# A nanobody against a bacterial DUF192 domain-containing protein

The surface this nanobody covers is made of strands and loops from the two ends of a bacterial DUF192 domain-containing protein. It combines exposed backbone and a few hydrophobic side chains with lysines on one segment and glutamates on the other. All structures and outcomes here come from computer prediction, not measurement.

Target sequence: MNKKKVVKIINATNGHFLAKIAVYADSFFSRLVGLLGKKSLEEGEGLVLKPCNMVHTIGMRFDIDVLFLSEANEILYIINEMKPQKISPLIKKSVLVVELPAGTIQKTNTQIGDEIELLVENKPA

Starting nanobody: QVQLQESGGGLVQAGGSLRLSCAASGSIVSNHPMTWYRQAPGKQREWVATMDASGDTDYASSVEGRFTLSRDNAKNTVYLQMNSLKPEDTAVYYCNLRDGRSNYWGQGTQVTVSS

In silico complex, binder last:
């Protein structure tokens, strides 16, 4: 519960890092909290929400980029620069959502249909 | 269809250095993520380092500061410079190229670090 899970995120289709330190939120409370209370996401940061097929930015103070992924880590839907105080569509087949600094999708030319790779560093024994 | 060939492994004393090479067929190194993994006997394969298509790199915490990725696009080759080697670095090192859903693997090169 208290140990933060961190992953790296790569667009495996075009070969760009999307995040080098993304927090993995898979509990009810960590998904609910998300990015609330943060002032920003810095370059290389991110958040993975699983399971997840809809997100909101209610209570947030900055824009984010959002990727909705299928079970096979294929991008189903993209929101560029999602403003605070918004609610996303429900993306029925999405099982995982990635939240990134605003502008990351444009900078990396990430598109619907691209494959995403999540890399986990081995844990110390 | 991509073929990868690792080379540069060998036996070295602790504190020594080796440079691994991963040569790819075709001109694809600059457009795809290239990743090094390693596997010691009886252990799971572990991620070591990745270079993305733009040449940006990231490293496992166990090797950061000691290992450095580079590439030579003219030779379609990625290099892993391994300095300050420790016995714990002993493993078969594999390179991987990811192209969307496709993964291409080399056969591996053995690195052995003696104390």

Residues are numbered sequentially along each chain, not by an antibody scheme. At the outset, the binder's CDR2 loop lies against target G15, H16, F17 and K20 and reaches K8, while CDR3 meets target A12, E74, E115 and E117. CDR1 touches target I10 and G15, and the framework covers target K8, L119 and E121. Each set of replacements is made in the binder and compared with the working design, the best so far.

## N31F/P33A/S102D

With N31F/P33A/S102D, the binder is predicted to hold the target much more firmly. In CDR1, A33 keeps the proline's contact with target G15 but leaves I10, and F31 gives up a faint contact with target N14. Position 102 in CDR3 makes no lasting contact before or after, and binder R98 loses its salt bridge to target E117. These contacts do not explain the gain. All three replacements enter the working design.

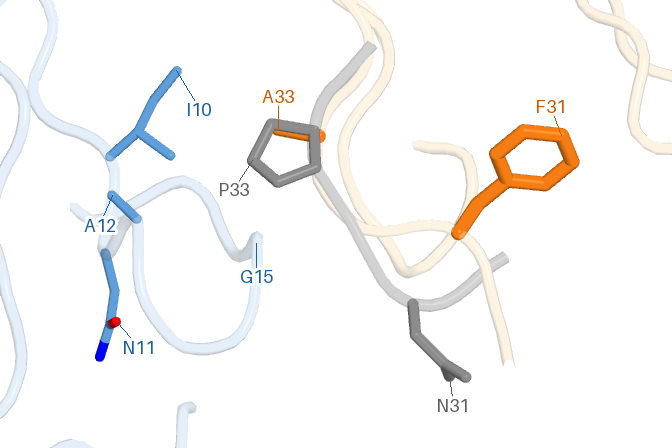
P33A and N31F near target I10, N11, A12 and G15, with old side chains gray, new ones orange and target residues blue. These views use one predicted model apiece and draw its polar contacts as dashes; the discussion ignores those that don't recur across predictions.

## D99E/D102S

Under D99E/D102S, the modelled interface becomes neither stronger nor weaker. In CDR3, D99 grazes target A12 and T13, the longer E99 grazes only A12, and position 102 stays out of contact. The aspartate at 102 therefore seems dispensable, unless the two effects cancel. The working design is unchanged.

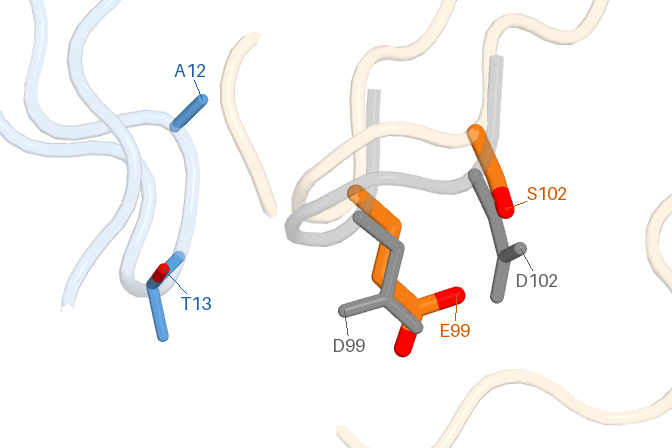
D99E and D102S with target A12 and T13.

## T50R/D52E

Once T50R/D52E is made, the predicted interaction is severely undermined, and the binder can no longer be placed reliably. In the working design, both CDR2 residues rest against target F17, and D52 also touches H16 and hydrogen bonds to the F17 backbone. Longer side chains may crowd this patch or misplace the hydrogen-bonding group. Neither is kept.

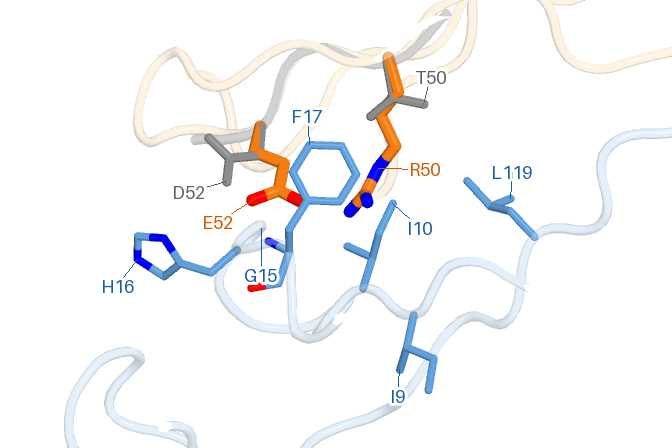
T50R and D52E, laid onto the earlier pose, near target I10, H16 and F17.

## D52R/D58R

With D52R/D58R, the binder is expected to hold the target far less firmly, and its position becomes uncertain. D58, also in CDR2, normally lies against target K8, F17 and K20 and forms a salt bridge with K8. Arginine there would face two lysines with like charge, while arginine at 52 could not accept a backbone hydrogen bond as aspartate can. Both aspartates stay.

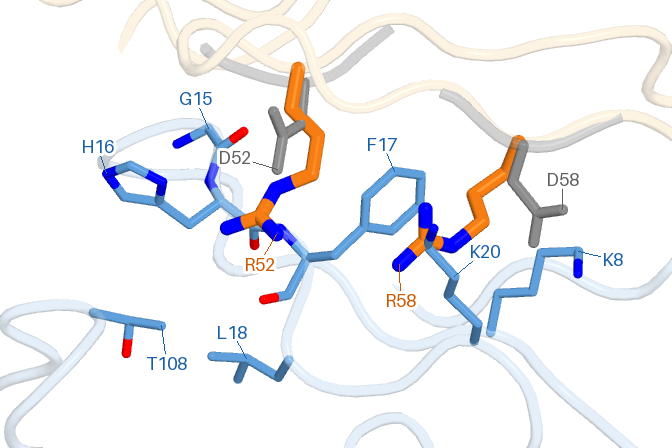
D58R and D52R, laid onto the earlier pose, near target K8, H16, F17 and K20.

## T50M/A53K/D99S

Under T50M/A53K/D99S, the computed interface becomes much weaker. M50 extends the threonine's contact with target F17 to I10 and L119, K53 retains the alanine's backbone hydrogen bond to target G15, and S99 drifts out of contact. Although the R98 salt bridge returns, binder A33 leaves target G15, and framework A60 and S61 lose interactions with target E121. The added bulk may push the binder out of its seat, and the design is dropped.

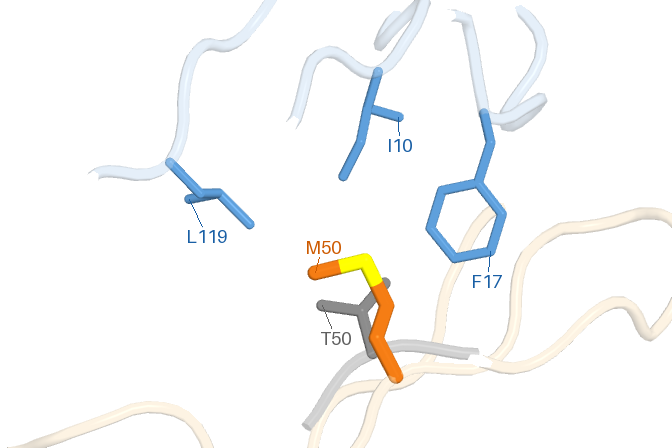
T50M beside target I10, F17 and L119.

## D56W/T57I/R101W

Once D56W/T57I/R101W is made, the modelled interaction is badly undermined, leaving no dependable binding geometry. In CDR2, D56 ordinarily touches target F17 and pairs with K20, which also bonds to the backbone of binder T57. In CDR3, R101 forms salt bridges with target E74 and E115. Tryptophan supplies neither charge, a plausible reason for the loss. None is retained.

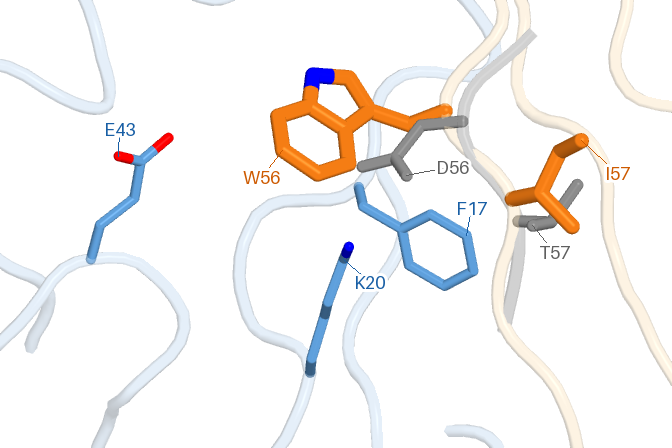
D56W and T57I near target F17, K20 and E43.

## D58G/D99L/R101H

With D58G/D99L/R101H, the binder is predicted to hold the target much less firmly. G58 loses the salt bridge to target K8 and only brushes K8 and F17, while L99 makes no steady contact. H101 trades the arginine's salt bridges for a hydrogen bond to target E115. Binder R98 regains its salt bridge, but G100 loses its backbone hydrogen bond to target A12. Both loops seem less well anchored, and the working design stands.

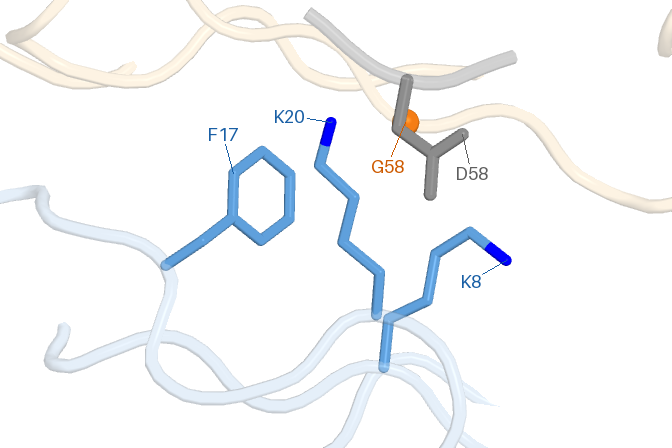
D58G facing target K8, F17 and K20.

## R98F/G100I

Under R98F/G100I, the interface is expected to become far weaker. F98 covers target A12 and E117 as the arginine does, but offers the glutamate no opposite charge. I100 loses the glycine's backbone bond to target A12 and just reaches T13, and binder R101 parts from target E115. A branched residue may disfavor the CDR3 shape that glycine allows. The pair is discarded.

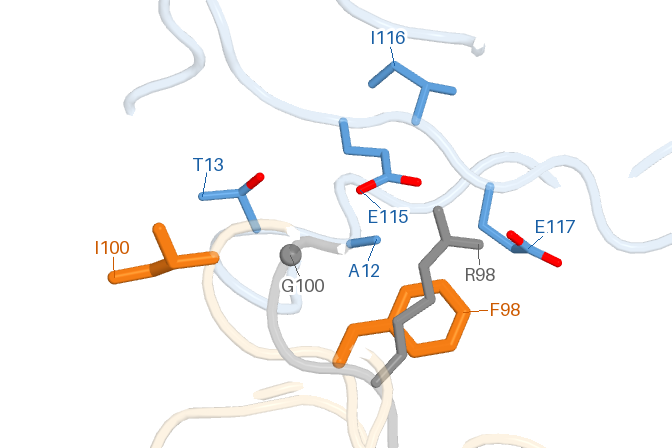
R98F and G100I near target A12, T13, E115 and E117.

## D52E/A53S/D58T

Once D52E/A53S/D58T is made, the predicted interaction is greatly undermined, with no trustworthy arrangement of the two proteins. These look like mild changes, yet they affect the CDR2 residues that bond to target F17, G15 and K8, respectively. E52 keeps its charge but is longer, S53 adds a hydroxyl, and T58 cannot form a salt bridge. Their shares of the loss are unknown, and none is kept.

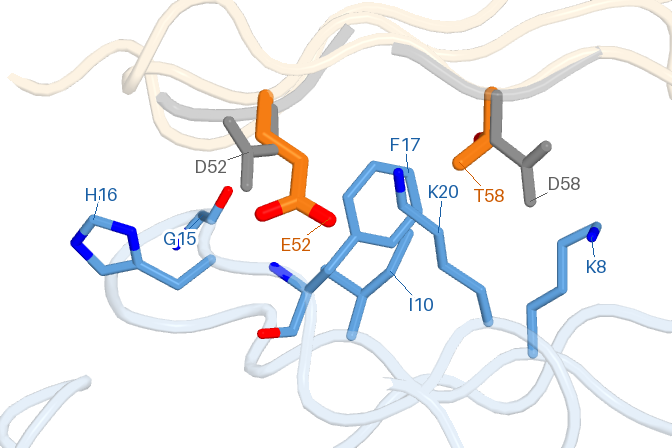
D58T and D52E, laid onto the earlier pose, near target K8, H16, F17 and K20.

## A33H/S54N/D58W

With A33H/S54N/D58W, the binder's computed hold on the target is far looser, and where it sits is unclear. A33 normally lies against target G15, and S54 in CDR2 skims target H16. Histidine may be too large at 33, and tryptophan at 58 puts a bulky, neutral ring where aspartate pairs with target K8. The design is set aside.

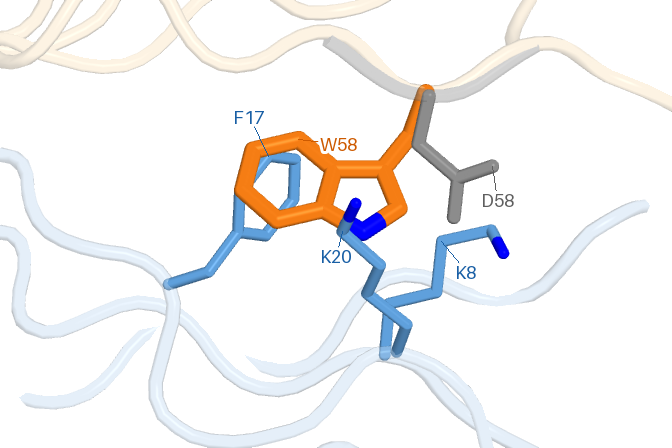
D58W, laid onto the earlier pose, beside target K8, F17 and K20.

## H32S/R98T

Under H32S/R98T, the modelled interface becomes much weaker. In CDR1, S32 gives up the histidine's light contacts with target T13, N14 and G15. T98 still meets target A12 but no longer reaches E117. Shortening both side chains probably leaves this region poorly covered, so H32 and R98 remain.

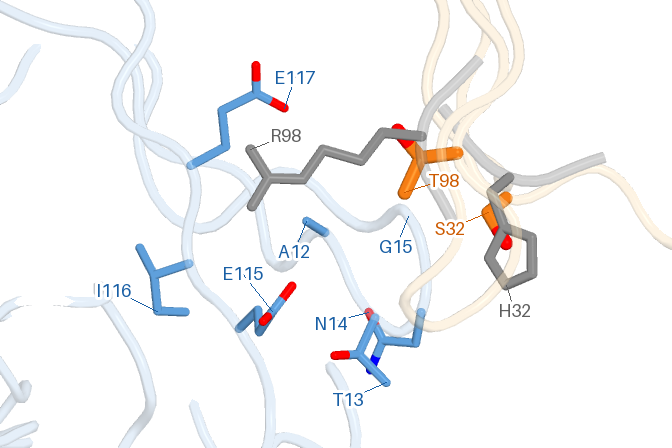
R98T and H32S near target A12, T13, N14, G15 and E117.

## D58T/G100P

Once D58T/G100P is made, the predicted interaction is sharply undermined. T58 still touches target K8, F17 and K20, but without the salt bridge. P100, which has no backbone NH, rests on target T13 instead of bonding to A12. Binder R101 again leaves target E115, while R98 exchanges close packing with target E117 for a salt bridge. As with isoleucine, replacing G100 appears to disturb its neighbors. Neither replacement is adopted.

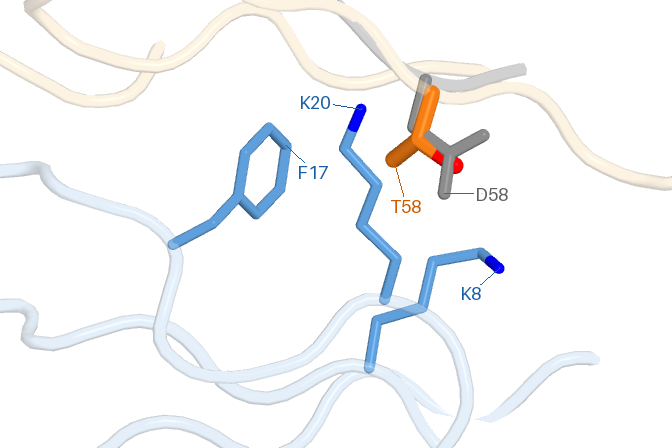
D58T beside target K8, F17 and K20.

## D52T/A53N

With D52T/A53N, the binder is expected to hold the target far less firmly, and no convincing placement emerges. The original pair bonds to the target backbone at F17 and G15. Threonine may fall short of the aspartate's reach, and asparagine may crowd G15. The working design keeps D52 and A53.

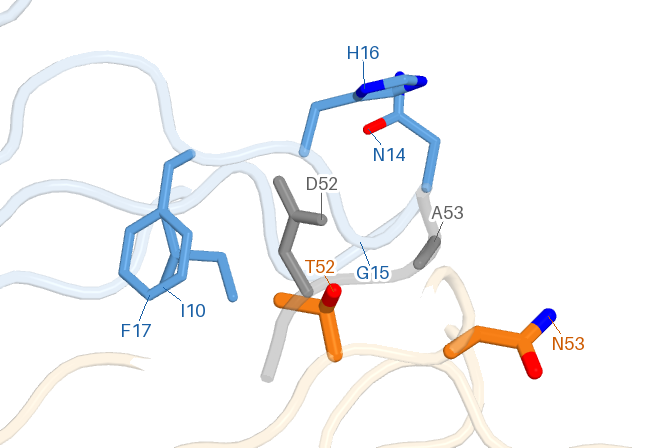
D52T and A53N near target G15, H16 and F17.

## H32Y/D52Y

Under H32Y/D52Y, the computed interface becomes much weaker and its geometry doubtful. Tyrosine enlarges the ring that skims target T13 to G15 and displaces the compact carboxylate beside target H16 and F17. Every replacement of D52 so far accompanies an uncertain pose, suggesting a precise fit there, though none is tested alone. This pair is also dropped.

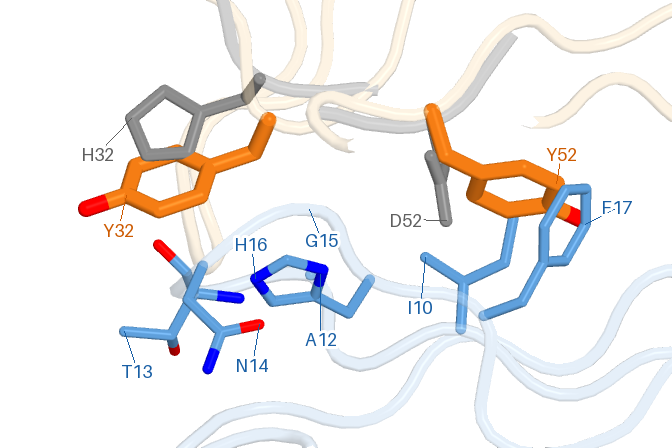
D52Y and H32Y, laid onto the earlier pose, near target T13, N14, G15, H16 and F17.

## D58M/R101H

Once D58M/R101H is made, the modelled interaction is undermined. M58 preserves contact with target K8, F17 and K20 but not the salt bridge, and H101 only grazes target T13, G113 and E115. Binder D56 and T57 also lose their bonds to target K20. A hydrogen bond from binder S54 to target H16 and a restored R98 salt bridge apparently cannot make up for the lost charge pairs. The working design stands.

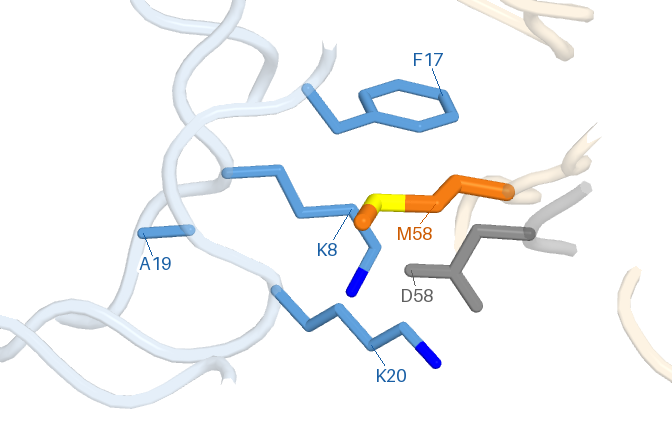
D58M beside target K8, F17, A19 and K20.

## S54G/N103S

With S54G/N103S, the binder is predicted to hold the target more firmly. G54 skims target H16 as the serine does, and position 103 in CDR3 makes no lasting contact either way. Binder R98 recovers its salt bridge to target E117, but so it does in several less favorable designs. Glycine may ease the CDR2 turn, although neither replacement can be credited alone. Both join the working design.

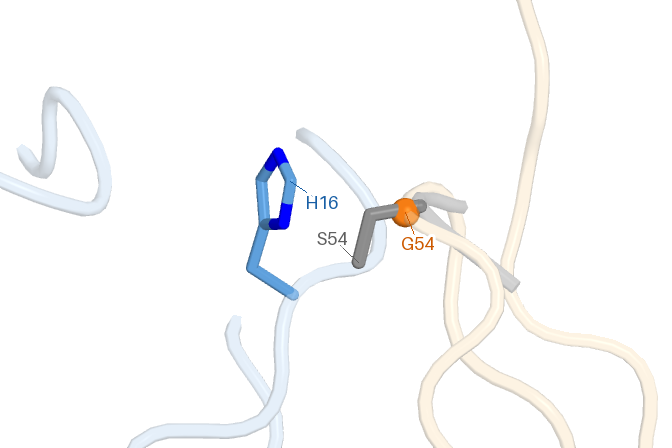
S54G beside target H16.

## I28T/F31Y

Under I28T/F31Y, the interface is expected to become stronger. Both positions are in CDR1, where 28 stays out of steady contact and Y31 lightly touches target G15 as well as the N14 that F31 brushes. More polar side chains may suit these peripheral sites, but the contacts explain little. Both are carried forward.

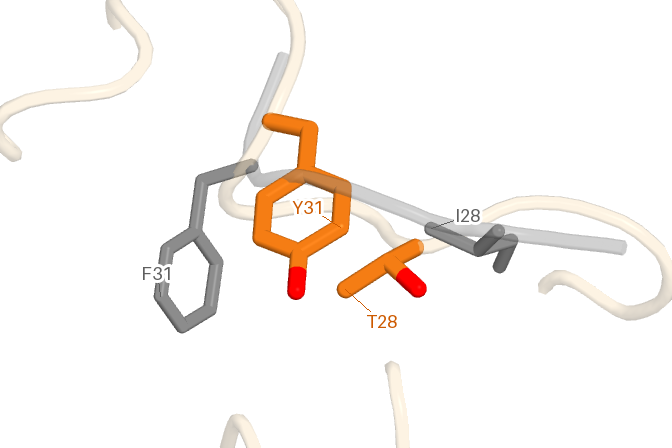
F31Y and I28T, with no target residue near enough to be drawn.

## What the predictions favor

The best design overall carries I28T/N31Y/P33A/S54G/S102D/N103S relative to the start. It is predicted to bind far better, with a confidently modelled interface.

Final nanobody: QVQLQESGGGLVQAGGSLRLSCAASGSTVSYHAMTWYRQAPGKQREWVATMDAGGDTDYASSVEGRFTLSRDNAKNTVYLQMNSLKPEDTAVYYCNLRDGRDSYWGQGTQVTVSS

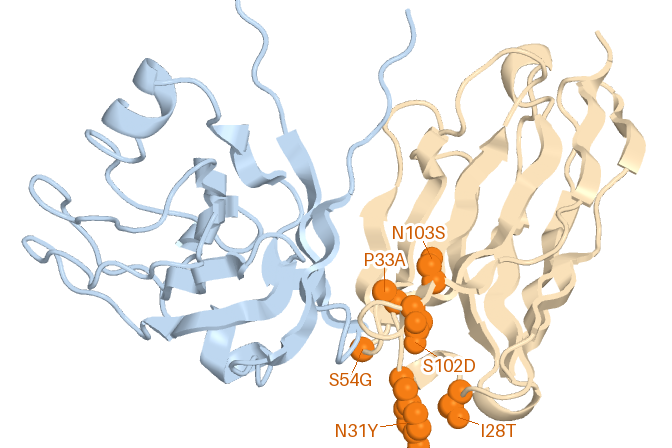
The final complex, with the target pale blue, the binder pale orange and side chains that differ from the start as orange spheres.

The predictions favor a compact, acidic CDR2. Binder D52 and A53 bond to the target backbone at F17 and G15, small T50 rests on F17, and D56 and D58 pair with target K20 and K8. In CDR3 they favor glycine at 100, bonded to target A12, between long basic side chains: R98 pairs with target E117, and R101 lies against E115, though without a salt bridge in the final model. Framework W47, A60 and S61, never varied, complete the interface around target K8 and E121.

The designs that fare worse add bulk around target G15 and F17, remove the charges facing its lysines and glutamates, shorten the binder's H32 and R98, or replace G100. Because replacements come in groups, these lessons are inferences. The predicted gains come from leaving the anchors intact and adjusting their surroundings, with small residues at binder positions 33 and 54, an aromatic one at 31, and polar ones at 28 and 103.